# Antibody substitutions against UPF0145 protein Pdsh_04455

The target is the archaeal UPF0145 protein Pdsh_04455: MSDQEQRILLSTLEQLPGYRIVRVIGVVSASAVLAKHIGKDIVAFFRNMMGGEVKEYTEMLAEARDLALRRLAEKAREVGANAVLGLRISTSAISQYAAEVMVYGTAVVIKPSKEVP

The starting antibody Fv, numbered sequentially along each chain: VH: DVQLQESGPSLVKPSQTLSLTCSVTGDSTNIKEQSWIRKFPGNRLEYMGYVLENGYTFYNPSLKSRISITRDTSKNQYYLDLNSVTTEDTATYYCANDYDDYWGQGTLVTVSA VL: DIVLTQSPATLSVTPGNSVSLSCRASQSVGKNLHWYQQKSHESPRLLIKYASTLESGIPSRFRGRGRGTRFRLSINSVETEDFGMYFCQQDKSEFDTFGGGTKLEIK

Predicted complex (target, then binder):
Amino acid sequence: MSDQEQRILLSTLEQLPGYRIVRVIGVVSASAVLAKHIGKDIVAFFRNMMGGEVKEYTEMLAEARDLALRRLAEKAREVGANAVLGLRISTSAISQYAAEVMVYGTAVVIKPSKEVP
Amino acid sequence: DVQLQESGPSLVKPSQTLSLTCSVTGDSTNIKEQSWIRKFPGNRLEYMGYVLENGYTFYNPSLKSRISITRDTSKNQYYLDLNSVTTEDTATYYCANDYDDYWGQGTLVTVSA
Amino acid sequence: DIVLTQSPATLSVTPGNSVSLSCRASQSVGKNLHWYQQKSHESPRLLIKYASTLESGIPSRFRGRGRGTRFRLSINSVETEDFGMYFCQQDKSEFDTFGGGTKLEIK
């Protein structure tokens, strides 16, 4: 079988132009956790961001976000969705040394709409 | 405009796999969906399934154990495989872009010994 | 599965007269009901989308109406090029279905 990888469309929009929702499956969520076990304090990092960008933490947050989005797409695929709509991203400290990047949205099946003149 | 053309064998033996190709030419930059529809003797139409631009597929439940729809985006080609055919699969097979109402001319496939 | 029942199965008409074709859905499809024409040896052609919206290039003698479970296609002053098969199709559900068709033939 010649399969192409099934891609999940991710969008913060609740409706996509040119598509219609044919099935609502439910909420899906995924997380990635940043943890620094070598003495760096993530809570202090968030409090002190007014002092300028720290590139190591910026890169770590971006990597965690991207991982969380990949995990979200995988969970959406597992439940038979082809899209996640109303996507939201949240970060929070869960301890002095750990932060969570969480993503969530509504897993749906979308299909192209016929064009209206 | 977009043109679609079905190609493949016109005769398939029972128990074999029916394999068809849909070739898409013309202005194909906004194709969101490709589907396969068949018309039986007696003029009944059956929607077989589709593939979306993001690779998502859906198959008619009555066919889902036997059907596969795939694509090759570098060639602008879409493929239908229907396993374990019987004489009841004799039909004219169409590929279509139902979103914009582009249809191929159809190809008659006869399943007989 | 949403079953579409078309009636009549065959409709004989003299050119110049008007006709009406029926399509009934087993459950509501809202306005997600479309009409196709298929002439002999041709591919299907979309006539009406979303129950009542005329497709570009289709003559105004074709008219669709309905919502929910009951739909009609009307042809005012049938012309000789109008003879052929007419199918309704729903895309409300993920699984599209067609009606069994109405054959429009010359009387």

Every structure and outcome here is a model's prediction, not a measurement.

## Round 1: heavy-chain Y99→D + light-chain D91→P

Heavy-chain Y99 rests against target P112, S113 and E115, while light-chain D91 forms a salt bridge with target R20. What happens with aspartate and proline in their places?

Predicted affinity falls sharply, and the model cannot place the antibody reliably. Losing the ring, losing the salt bridge or stiffening the loop could each contribute. The starting design remains the template.

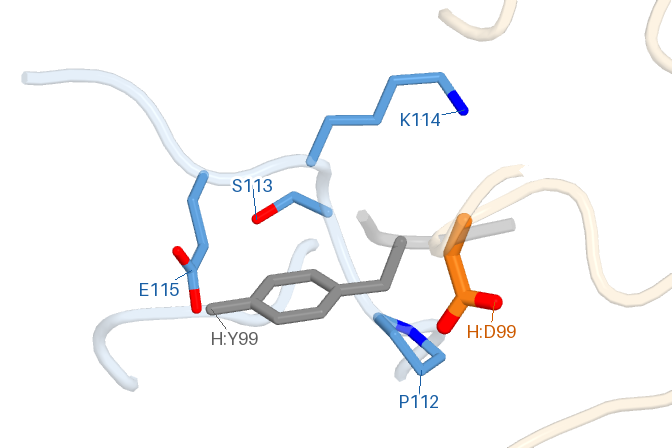
Heavy-chain Y99→D beside target P112 through E115, with the old side chain gray, the new one orange and the target blue. The close-ups each come from a single predicted structure, whose polar contacts are dashed; the text goes by what most predictions agree on, which may be fewer bonds.

## Round 2: light-chain Y50→L + E94→G

Light-chain Y50 touches target V116 and hydrogen-bonds to the K114 backbone; light-chain E94 pairs with target R23. Can leucine and glycine stand in?

The pair is expected to hurt badly. No dependable complex emerges to show which side chain is missed more.

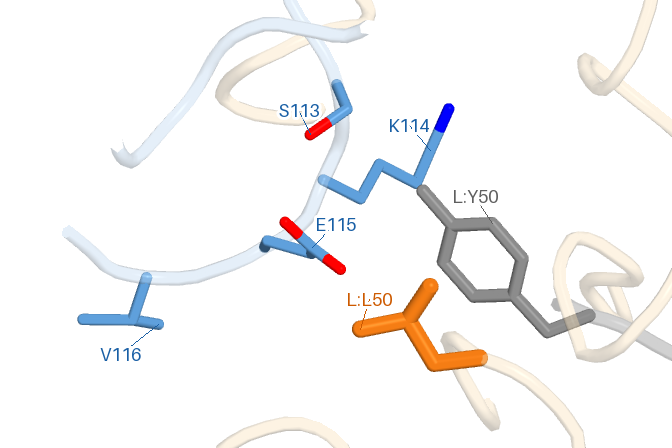
Light-chain Y50→L beside target S113 through V116.

## Round 3: heavy-chain T57→N + light-chain D91→R

Heavy-chain T57 only grazes target Q6. What if it becomes asparagine while light-chain D91, the partner of target R20, becomes arginine?

The variant is far less likely to bind, by the model. Its placement is uncertain, but repulsion from target R20 is a plausible cause.

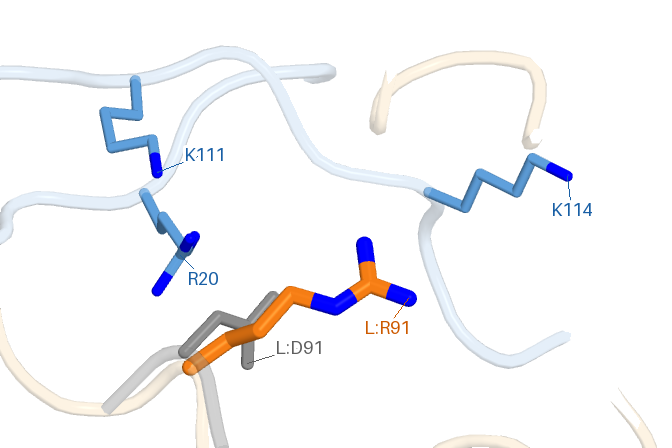
Light-chain D91→R with target R20, K111 and K114.

## Round 4: light-chain K49→D + D91→E

Light-chain K49, a framework residue, contacts target K114, E115 and P117. What follows from reversing its charge and lengthening the acid facing target R20?

This is predicted to weaken binding greatly, leaving no clear binding mode. Aspartate may repel target E115, and glutamate may fit poorly against R20.

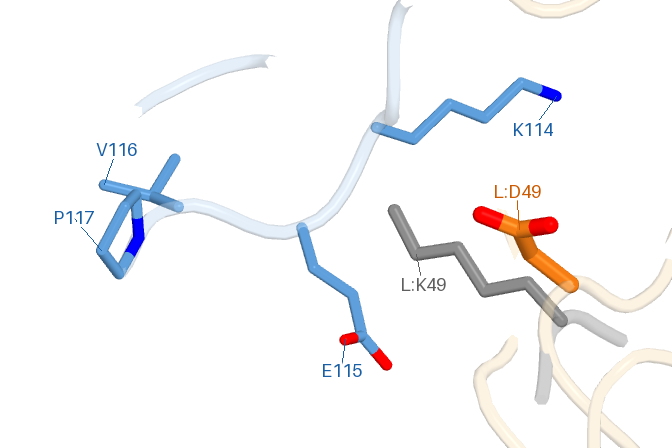
Light-chain K49→D along target K114 through P117.

## Round 5: light-chain K49→Q + Y50→F

Light-chain K49 and Y50 hydrogen-bond to the target backbone at E115 and K114. Do glutamine and phenylalanine suit this stretch?

They underperform severely in silico, with no trustworthy structure. The missing charge or the missing hydroxyl could be responsible.

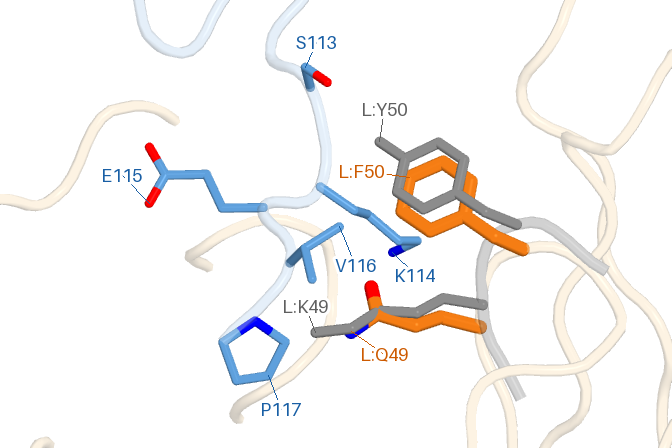
Light-chain K49→Q + Y50→F along target S113 through P117.

## Round 6: heavy-chain Y56→L + light-chain E94→D

Heavy-chain Y56 lies against target Q6, N82 and V109; light-chain E94 reaches target V22 and R23. How do the smaller leucine and aspartate fare?

Predicted affinity falls, and the new contacts are uncertain. Either shorter side chain may fail to reach its partners.

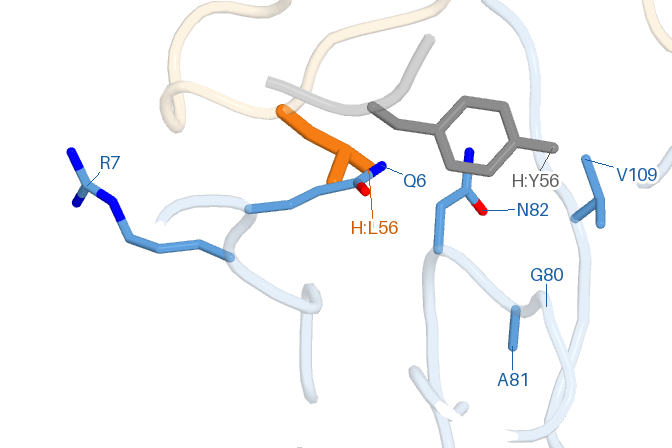
Heavy-chain Y56→L near target Q6, N82 and V109.

## Round 7: heavy-chain Y56→F + light-chain Y50→K

What if heavy-chain Y56, by target Q6 and N82, loses just its hydroxyl, while light-chain Y50, by target K114 and V116, becomes lysine?

Predicted affinity is about unchanged, and the template stays. The phenylalanine contacts target Q6, I8 and N82, suggesting that a ring suffices. The lysine touches target V116 and hydrogen-bonds to S113, perhaps offsetting its closeness to the positive R20.

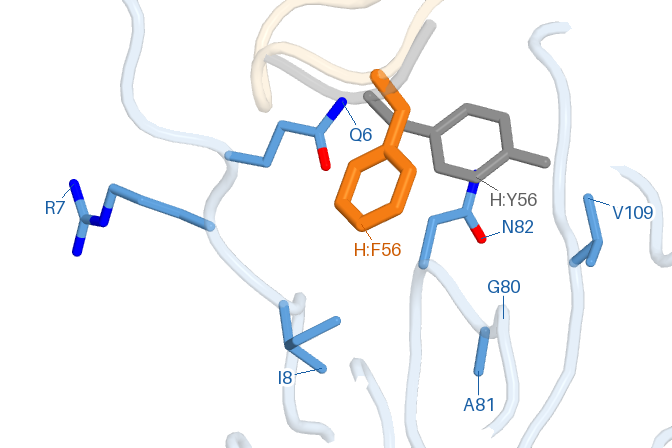
Heavy-chain Y56→F near target Q6, I8, N82 and V109.

## Round 8: heavy-chain N54→D + light-chain E94→W

Heavy-chain N54 hydrogen-bonds to the target backbone at R7 and N82, and light-chain E94 pairs with target R23. What do aspartate and tryptophan bring?

They are expected to hurt, and the model settles on no firm arrangement. Aspartate cannot donate hydrogen bonds as an amide does, and tryptophan may be too bulky.

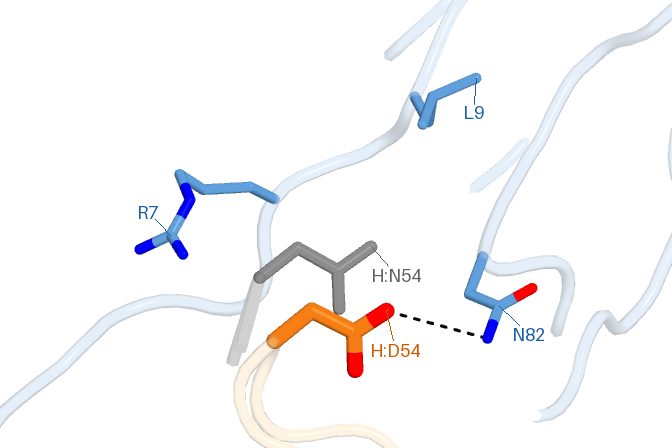
Heavy-chain N54→D with target R7, L9 and N82.

## Round 9: heavy-chain Y50→H + light-chain D96→G

Target K111 lies against heavy-chain Y50 and forms a salt bridge with light-chain D96. Can histidine and glycine serve instead?

Binding is predicted to weaken greatly. No reliable complex results, but burying the target lysine without this countercharge would probably be costly.

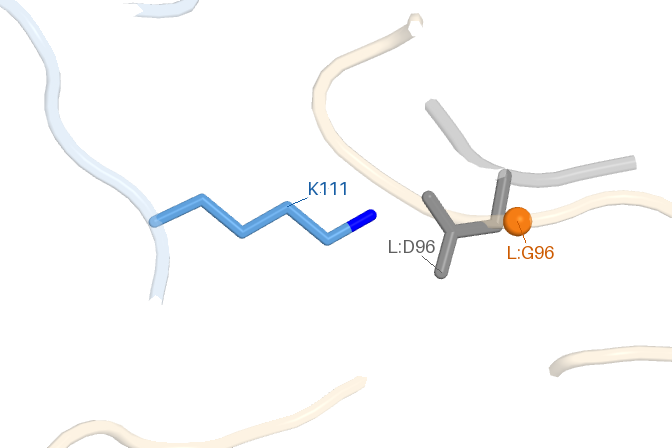
Light-chain D96→G beside target K111.

## Round 10: heavy-chain N54→Q + light-chain N32→Y

Heavy-chain N54 bonds to target R7 and N82, whereas light-chain N32 hardly reaches target R20. What happens when both grow, to glutamine and tyrosine?

Predicted affinity rises, and this becomes the template. The glutamine keeps the backbone pairing with target R7 and, in place of the N82 bond, touches L9 and hydrogen-bonds to Y19. The tyrosine lies against target R20, as aromatic rings often do with arginine. Extra reach at either site may explain the gain.

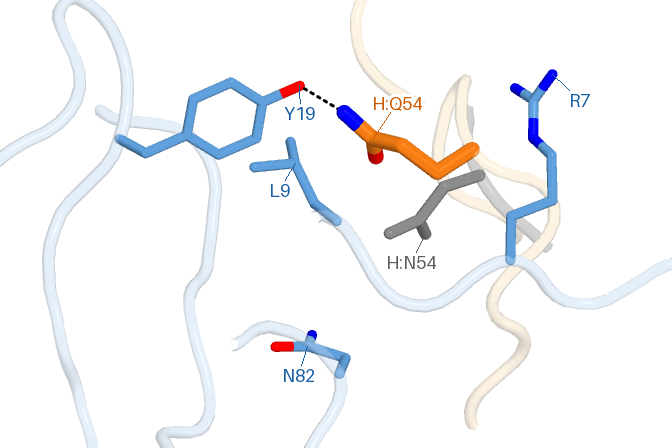
Heavy-chain N54→Q among target R7, L9, Y19 and N82.

## Round 11: heavy-chain K32→H + light-chain S93→Y

Heavy-chain K32 contacts target G18, Y19 and P112; the backbone of light-chain S93 hydrogen-bonds to target K111. How do histidine and tyrosine compare?

They underperform the new template by a wide margin in silico. The geometry is unresolved, though either ring could crowd its site.

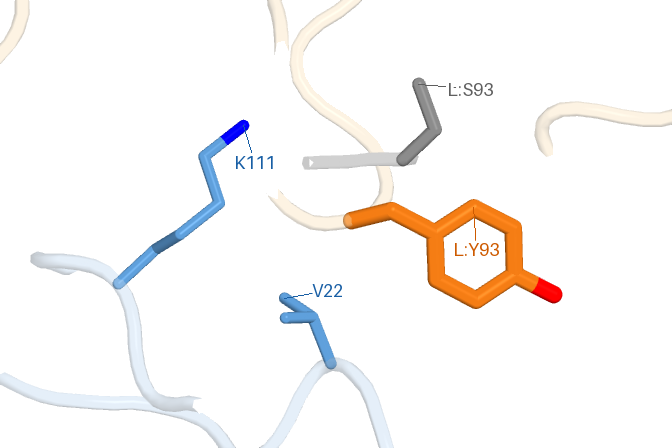
Light-chain S93→Y, overlaid on the template's pose, with target V22 and K111.

## Round 12: heavy-chain Y50→F + Y56→K

Heavy-chain Y50 now just brushes target K111, and heavy-chain Y56 rests on target N82. What do phenylalanine and lysine do here?

The model makes binding much less likely and offers no convincing placement. Losing the ring at heavy-chain 56 would fit rounds 6 and 7, but the hydroxyl at 50 may matter too.

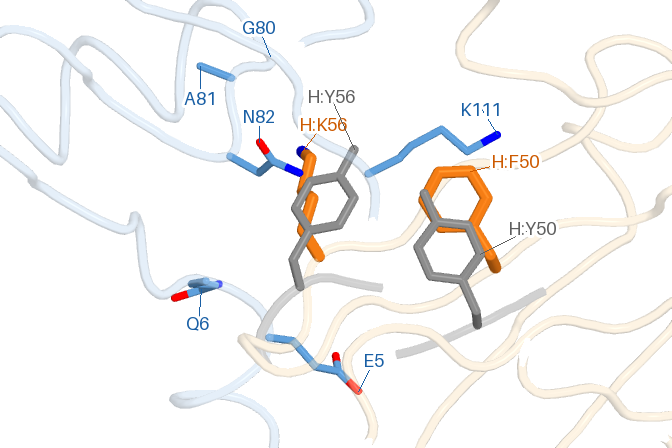
Heavy-chain Y50→F + Y56→K near target Q6, N82 and K111.

## Round 13: light-chain S93→D + E94→M

Light-chain S93 bonds through its backbone to target K111; light-chain E94 meets target R23 and V109. What if they become aspartate and methionine?

The variant roughly ties in silico and is not kept. The backbone bond survives, and methionine lies along target R23 and V109. Packing by a long, flexible side chain may compensate for the lost salt bridge.

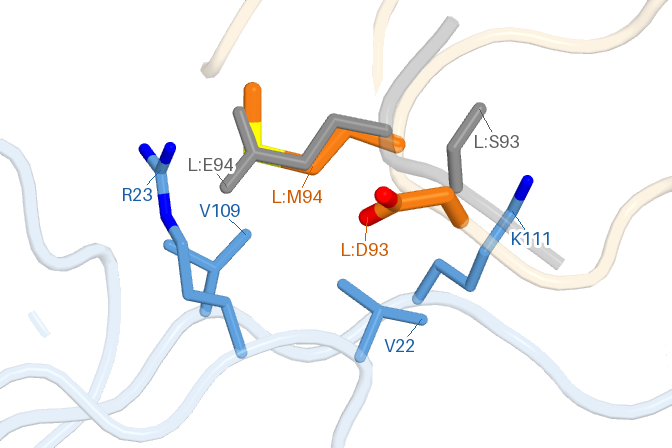
Light-chain S93→D + E94→M with target V22, R23, V109 and K111.

## Round 14: heavy-chain E33→R + Y99→N

Heavy-chain E33 touches target P112, and heavy-chain Y99 covers target P112 through K114. What comes of arginine and asparagine?

Together they are predicted to strengthen binding, and both enter the template. Asparagine hydrogen-bonds to the target S113 backbone, a possible source of the gain. Arginine still touches target P112 but approaches the positive K111 and K114, and heavy-chain D98 loses its salt bridge to target K114. Charge pairing therefore does not explain this result.

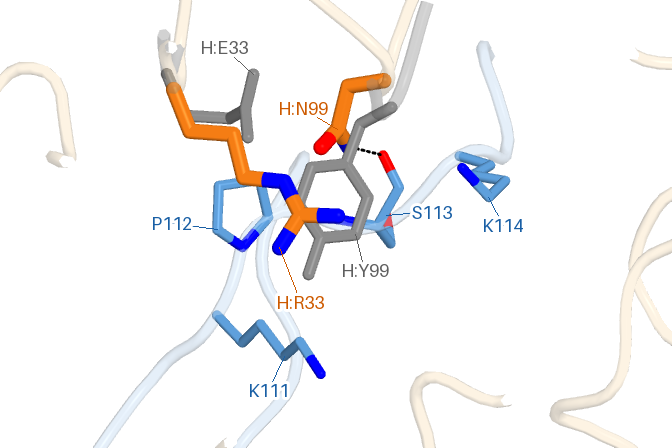
Heavy-chain E33→R + Y99→N along target K111 through K114.

## Round 15: heavy-chain D98→L + light-chain S93→T

Heavy-chain D98 and light-chain S93 use their backbones to hydrogen-bond to target K114 and K111. Does switching to leucine and threonine matter?

The pair outperforms the template in silico and replaces it. Both backbone bonds persist, while heavy-chain R33 and Y50 settle against target K111, and heavy-chain Y56 against target V109. The benefit may be indirect, and neither substitution can be credited alone.

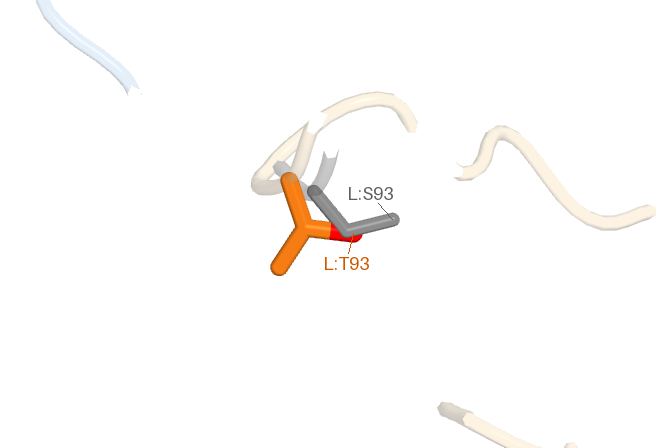
Light-chain S93→T, with no target residue near enough to draw.

## Round 16: light-chain Y32→R + D91→N

Light-chain Y32 and D91 meet target R20 with a ring and a negative charge. Can arginine and asparagine take over?

Predicted affinity falls, so the template stands. Asparagine keeps the backbone bond to target R20 but loses the salt bridge and the backbone bond to K111. The new arginine touches target R20, probably adding repulsion.

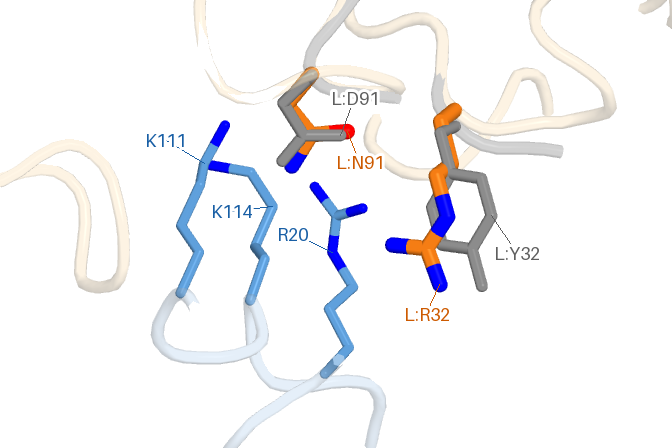
Light-chain Y32→R + D91→N with target R20, K111 and K114.

## Heavy-chain E33→R + N54→Q + D98→L + Y99→N + light-chain N32→Y + S93→T

The best design carries the substitutions of rounds 10, 14 and 15: VH: DVQLQESGPSLVKPSQTLSLTCSVTGDSTNIKRQSWIRKFPGNRLEYMGYVLEQGYTFYNPSLKSRISITRDTSKNQYYLDLNSVTTEDTATYYCANLNDDYWGQGTLVTVSA VL: DIVLTQSPATLSVTPGNSVSLSCRASQSVGKYLHWYQQKSHESPRLLIKYASTLESGIPSRFRGRGRGTRFRLSINSVETEDFGMYFCQQDKTEFDTFGGGTKLEIK

It far outperforms the starting design in silico, with moderate confidence in its modelled interface.

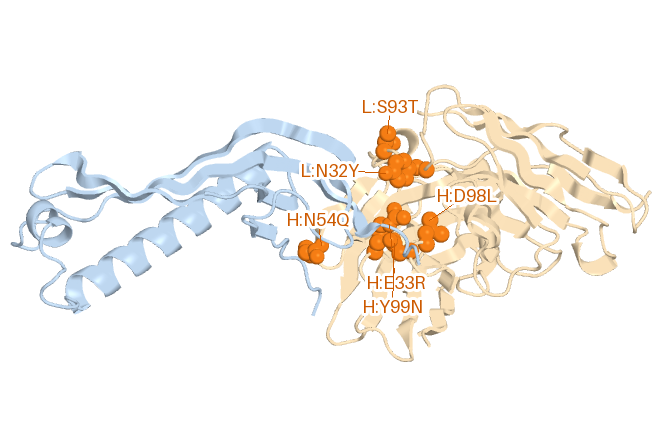
The final complex, with the target pale blue, the antibody pale orange and the substituted side chains as orange spheres.

## What this target wants from a binder

Because every substitution comes paired, preferences at single positions are inferences. The predictions favor aspartates at light-chain 91 and 96, facing target R20 and K111, with tyrosines alongside at light-chain 32 and heavy-chain 50. They also favor hydrogen bonds to the target backbone from P112 to E115, supplied by heavy-chain N99 and light-chain K49 and Y50, though lysine can replace that tyrosine.

Elsewhere, they favor glutamine at heavy-chain 54 to reach target L9 and Y19, an aromatic ring at heavy-chain 56 by target N82, and a long, flexible residue at light-chain 94 by target R23. Heavy-chain R33 and L98 and light-chain T93 accompany gains for less clear reasons.

The predictions argue against replacing light-chain K49, D91 or D96, adding a bulky ring at light-chain 93 or 94, putting aspartate at heavy-chain 54 or 99, and facing target R20 with another arginine.